Side-chain replacements in a nanobody designed against ribonuclease VapC

The target was ribonuclease VapC, the toxin component of a VapBC toxin-antitoxin system. The site was a mostly helical surface, with a hydrophobic patch alongside charged side chains and accessible backbone groups.

Target sequence: MTTAVLDASAILALLRGEPGADKVKAVLPGAAVTTVNLSEVVGHFARNGIAEADVRSVLGPLPLERIPFDEDLAYAAGTLLPLTRTAGLSLGDRACLALARRLGVPAVTADRPWRGIAGAVGVAVDVIR

Starting nanobody (VHH) sequence: EVQLVESGGGLVQPGRSLTLSCAASGFTSSNNYMGWYRQAPGKQRELVAAILSLLIAYADSVKGRFTISRDNAKNSIYLQMNSLRPEDTALYYCARLQWEGDDLVADYWGQGTQVTVSS

All structures and binding effects described here were computed, not measured. Residues are numbered sequentially along each chain, not by an antibody scheme.

In the starting design, Leu54, Leu55 and Ala57 of the nanobody's CDR2 covered the target's Leu14, Leu15, Phe45, Ile50 and Val55. CDR3 lay against target Arg16, His44, Phe45, Arg47 and Asn48. Salt bridges joined nanobody Lys63 to target Asp54 and nanobody Asp103 to target Arg47. Each step made a replacement in the best design so far and was judged against that design.

Step 1 was Tyr33→Asp in CDR1, and predicted binding was stronger. The tyrosine had rested against target Arg16 and hydrogen-bonded to its backbone. The aspartate made no lasting contact, but the backbone of nanobody Gly101 gained a hydrogen bond to Arg16. Removing the ring may have let CDR3 settle against the arginine, and a negative charge may have suited that neighborhood. Asp33 was carried forward.

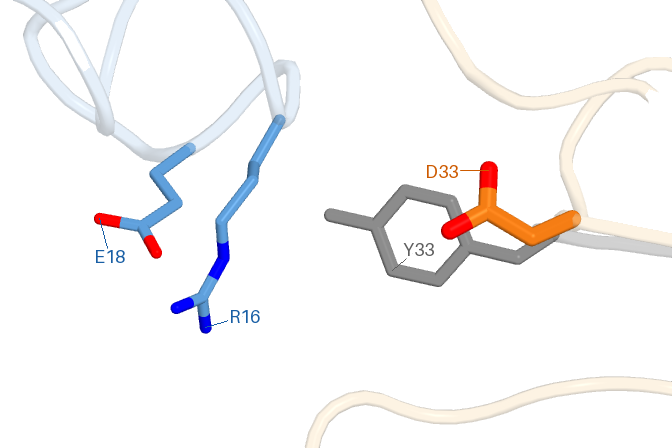
Tyr33→Asp near target Arg16 and Glu18, with the old side chain in gray, the new one in orange and target residues in blue. In every panel, a dashed line is a polar contact in that particular model; the text goes by what most predictions agree on, which may be fewer bonds.

Step 2, Asp102→Ser in CDR3, underperformed in silico. The aspartate had lain against target His44 and Arg47 while its backbone hydrogen-bonded to Asn48. Serine preserved the Arg47 and Asn48 contacts but lost His44. Its shorter reach and lack of a negative charge beside the arginine could both have mattered. Asp102 stayed.

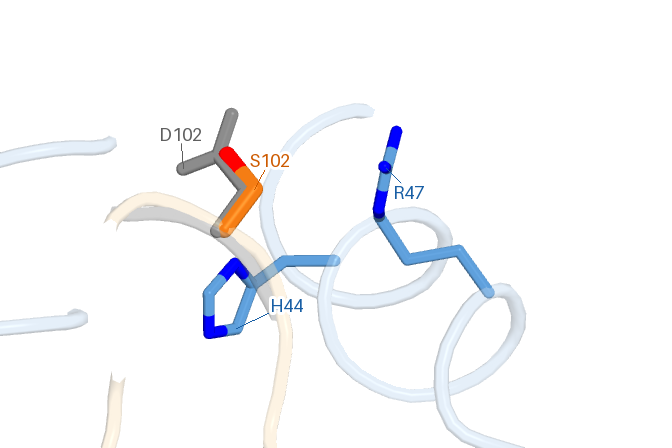
Asp102→Ser beside target His44 and Arg47.

In step 3, Asp102→Leu, computed binding went down sharply, and the aspartate again stayed. Leucine kept the same target contacts as serine and likewise lost His44, so the contacts alone did not explain the larger drop. A hydrophobic side chain was probably a poorer match for this polar spot than a small hydroxyl group.

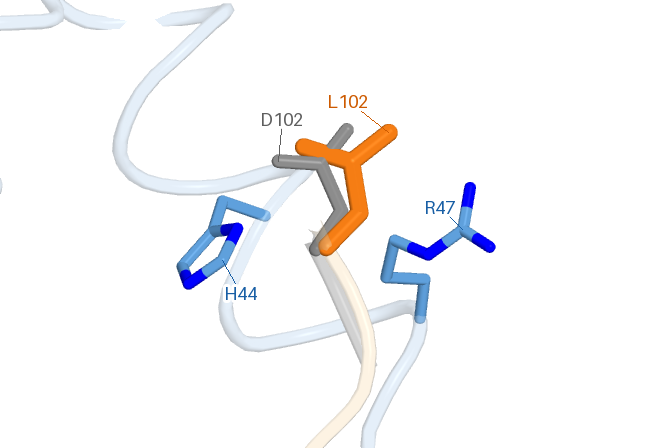
Asp102→Leu beside target His44 and Arg47.

Step 4 tried Trp99→Gln in CDR3, and predicted binding was far weaker. The tryptophan had spanned target Arg16, His44, Phe45 and Asn48, bridging separate stretches of the chain. With glutamine, the nanobody could not be placed reliably on the target. A flexible amide presumably could not stand in for the broad, flat indole ring, and Trp99 was retained.

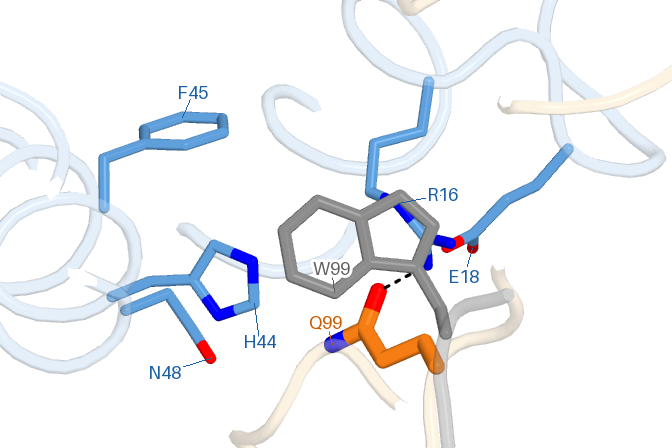
Trp99→Gln among target Arg16, Glu18, His44, Phe45 and Asn48.

Step 5, Ala106→Val in CDR3, outperformed the best design so far in silico. Neither residue had a persistent contact with the target, although nanobody Ser53 gained a hydrogen bond to the backbone of target Leu15. The effect was probably indirect, perhaps through the branched valine steadying the loop. Val106 was carried forward with Asp33.

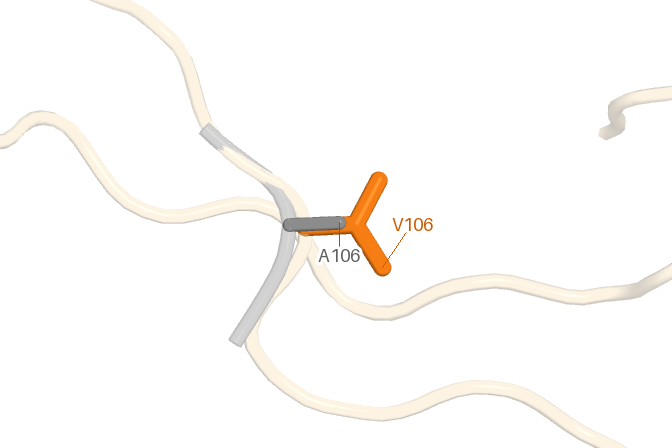
Ala106→Val, with no target residue near enough to draw.

Step 6 was Ser53→Asn in CDR2, and computed binding went up. Serine had hydrogen-bonded to the backbone of target Leu15 and Gly17 and leaned on Arg16. Asparagine bonded to the backbone of Leu14 and Leu15 and lay against both Leu15 and Arg16. Contacts seen in the starting design also returned: the backbone hydrogen bond between nanobody Leu54 and target Leu15, and the packing of nanobody Leu55 against target Val55. The amide seemed to have the reach to engage the target backbone while seating the neighboring leucines. Asn53 was kept.

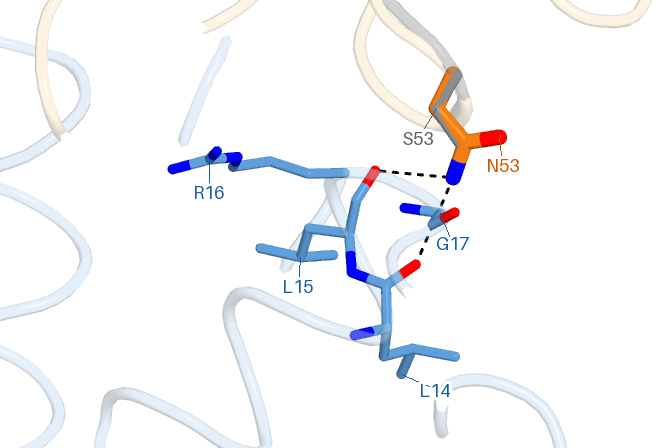
Ser53→Asn next to target Leu14, Leu15, Arg16 and Gly17.

Step 7, Leu55→Val in CDR2, left predicted binding about the same. Leucine had contacted target Phe45, Ile50, Val55 and Val58, whereas the shorter valine reached only Phe45 and Val58. The patch apparently tolerated a smaller aliphatic residue, but with nothing gained, Leu55 remained.

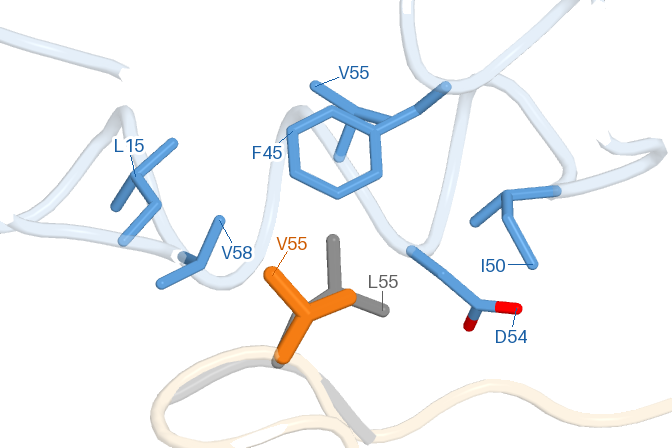
Nanobody Leu55→Val with target Leu15, Phe45, Ile50, Asp54, Val55 and Val58.

In step 8, Leu55→Asp underperformed by a wide margin in silico and was dropped. The leucine had sat among hydrophobic target side chains, and the aspartate variant had no dependable binding mode. Since valine had been tolerated, smaller size was an unlikely cause. More probably, the cost came from stripping water off a carboxylate in a nonpolar patch, close to the target's own Asp54.

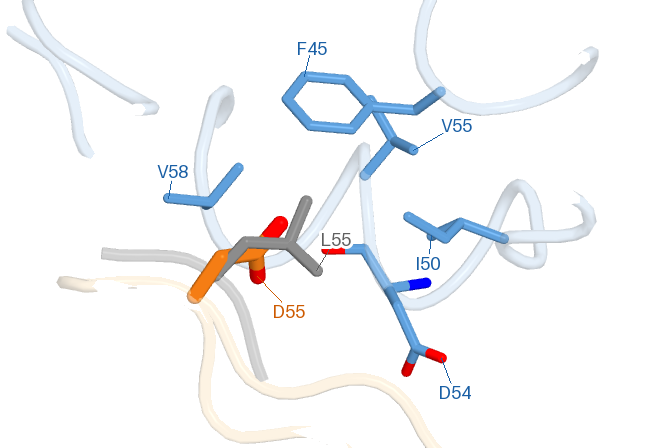
Nanobody Leu55→Asp, with the variant overlaid on the earlier design's pose beside target Phe45, Ile50, Asp54, Val55 and Val58.

Step 9 was Asn53→Gln, which made predicted binding much weaker. Glutamine only grazed target Leu15 and Arg16, without the asparagine's hydrogen bonds to the backbone. Nanobody Leu54 also lost its backbone bond to target Leu15, and nanobody Leu55 came away from target Val55. The same amide, set one methylene farther out, appeared to disturb the fit of the surrounding loop. Asn53 stayed.

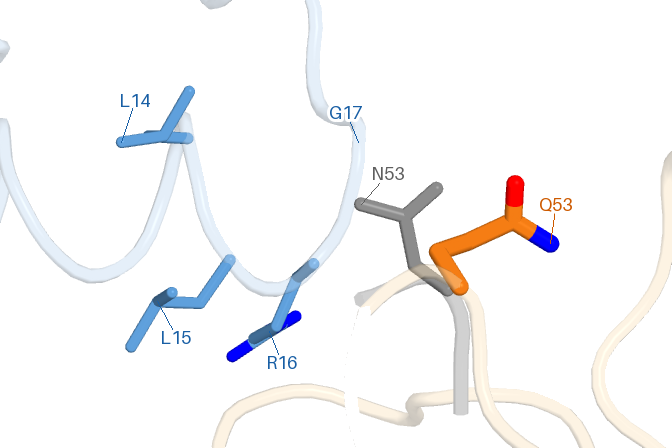
Asn53→Gln next to target Leu14, Leu15, Arg16 and Gly17.

With Trp99→Leu in step 10, computed binding went down steeply. Leucine still met target Arg16 and His44 but missed Phe45 and Asn48, and nanobody Asp102 lost its contact with His44. A new salt bridge between nanobody Asp33 and target Arg16 did not make up the difference. Together with the glutamine result, this suggested that the position needed the size and shape of the indole, beyond simple hydrophobicity. The tryptophan remained.

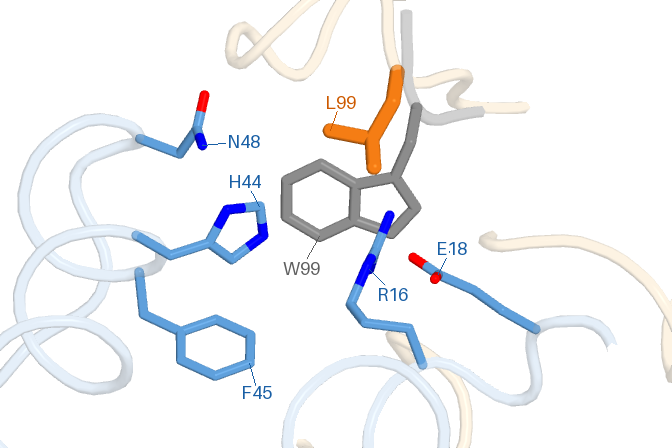
Trp99→Leu among target Arg16, Glu18, His44, Phe45 and Asn48.

Step 11, Leu52→Ile in CDR2, performed on a par with the best design so far in silico. Leucine had only brushed target Leu15 and Ile50, while isoleucine sat more firmly against Ile50. The two isomers seemed to serve about equally well, and Leu52 was left in place.

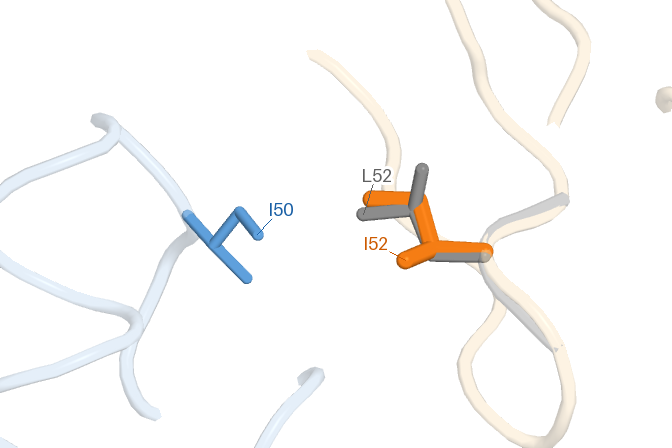
Leu52→Ile beside target Ile50.

Step 12 tried Ser29→Asp in CDR1, and predicted binding was essentially unchanged. Neither side chain held a contact with the target, so the added charge probably lay too far away to matter. The replacement was not kept.

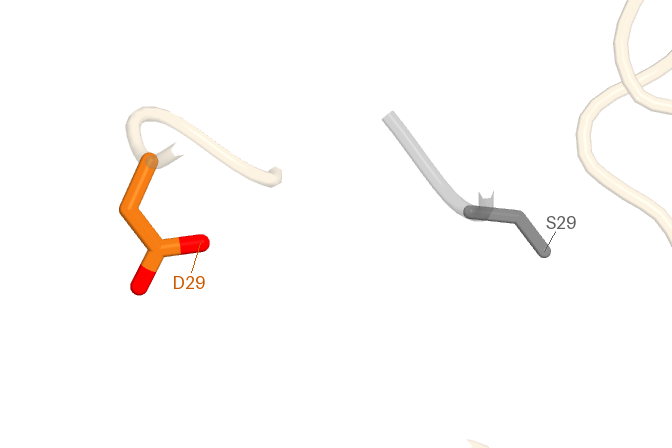
Ser29→Asp, with the earlier nanobody overlaid on the new pose and no target residue close enough to show.

In step 13, Asn53→Leu, predicted binding was far weaker, and the asparagine stayed. Leucine made only glancing contact with target Leu15, Arg16 and Gly17. As with glutamine, nanobody Leu54 lost its backbone bond to target Leu15 and nanobody Leu55 lost target Val55, although nanobody Ala57 now touched target Asp54. Leucine resembles asparagine in shape, but its side chain cannot form hydrogen bonds. Taken together, the variants here pointed to a need for a polar group on a short side chain.

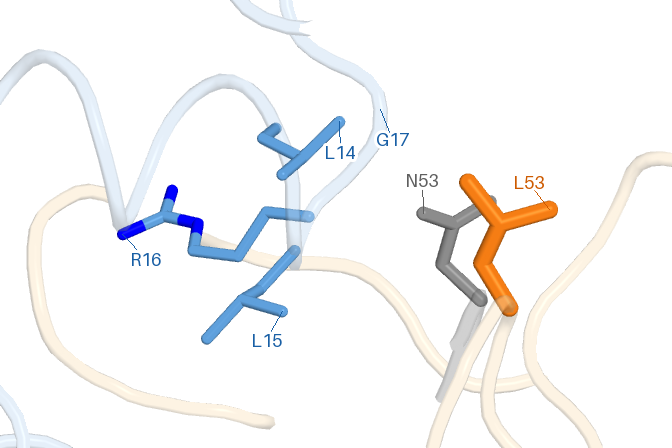
Asn53→Leu next to target Leu14, Leu15, Arg16 and Gly17.

Step 14 was Gly101→Tyr in CDR3, and computed binding held about level. Both residues hydrogen-bonded to target Arg16 through their own backbone, and the ring added no contact. That contact apparently did not depend on the side chain. Gly101 was retained.

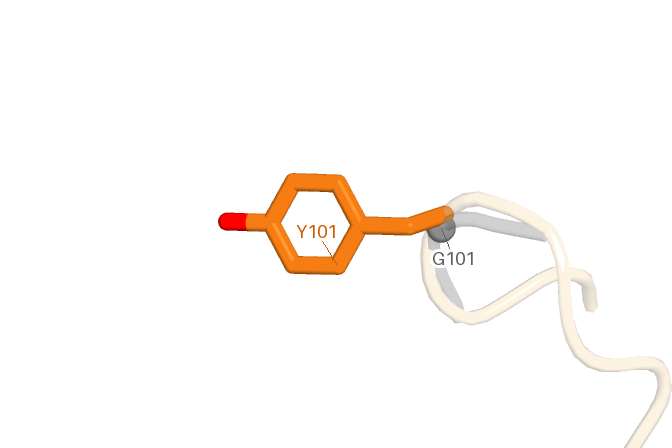
Gly101→Tyr, shown without any target residues.

Step 15, Leu52→Gln, underperformed heavily in silico and was discarded. Although the leucine had touched target Leu15 and Ile50 only lightly, no trustworthy bound arrangement emerged with glutamine. Such light contacts did not explain so large a loss. Given that isoleucine had been tolerated, a hydrophobic residue here may have supported CDR2 or sheltered the edge of the nonpolar patch.

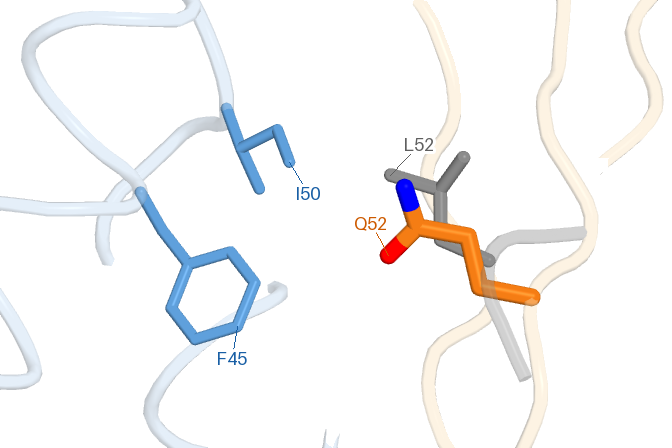
Leu52→Gln near target Phe45 and Ile50.

In step 16, Tyr58→His in CDR2 made little difference to predicted binding. Histidine kept the hydrogen bond that the tyrosine's backbone had made to target Asp54, which probably explained why the choice of ring hardly mattered. Tyr58 stayed.

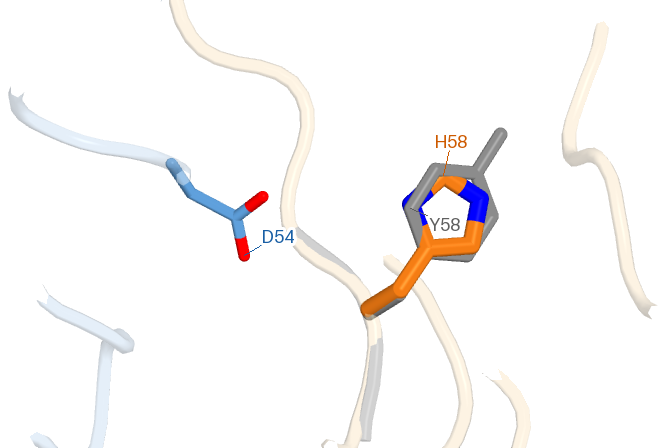
Tyr58→His beside target Asp54.

Step 17 was Leu55→Tyr, and computed binding went down a long way. The leucine had fitted against target Phe45, Ile50, Val55 and Val58, but with tyrosine the nanobody's position on the target became uncertain. A patch that accepted leucine and valine may have had no room for a rigid ring, or no partner for its hydroxyl. Leu55 was retained.

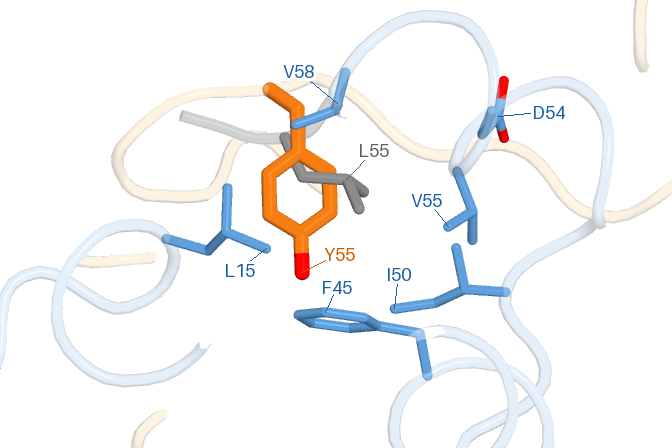
Nanobody Leu55→Tyr with target Leu15, Phe45, Ile50, Asp54, Val55 and Val58.

The best design overall was the one reached in step 6, Tyr33→Asp + Ser53→Asn + Ala106→Val. Its predicted binding was far stronger than that of the starting design, and its interface was modeled with confidence.

Final nanobody sequence: EVQLVESGGGLVQPGRSLTLSCAASGFTSSNNDMGWYRQAPGKQRELVAAILNLLIAYADSVKGRFTISRDNAKNSIYLQMNSLRPEDTALYYCARLQWEGDDLVVDYWGQGTQVTVSS

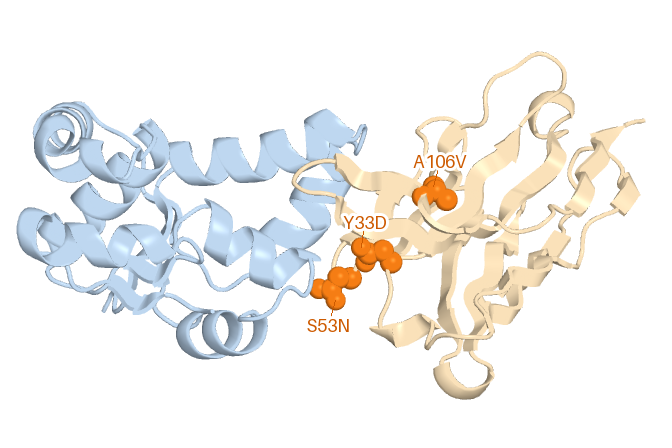
The whole final complex, with VapC in pale blue, the nanobody in pale orange and the side chains from Tyr33→Asp + Ser53→Asn + Ala106→Val as orange spheres.

For this face of VapC, the predictions favored an interface carried by CDR2 and CDR3. In CDR2, that meant asparagine at 53 to hydrogen-bond to the backbone of target Leu14 and Leu15, leucine or valine at 55 for the patch around target Phe45, and leucine or isoleucine at 52. In CDR3, it meant tryptophan at 99 to span target Arg16, His44, Phe45 and Asn48, and aspartate at 102 beside target His44 and Arg47. The nanobody's Asp33 and Val106 were favored without steady contacts of their own, while positions 29, 58 and 101 were indifferent to the one replacement tried at each. Its Leu54, Ala57 and Leu104 and the salt bridges from Lys63 and Asp103 completed the interface but were never varied.

The predictions argued against a charge or a bulky ring at nanobody position 55, a polar residue at 52, a longer or nonpolar side chain at 53, a smaller one at 99, and giving up the aspartate at 102, especially for a hydrophobic residue.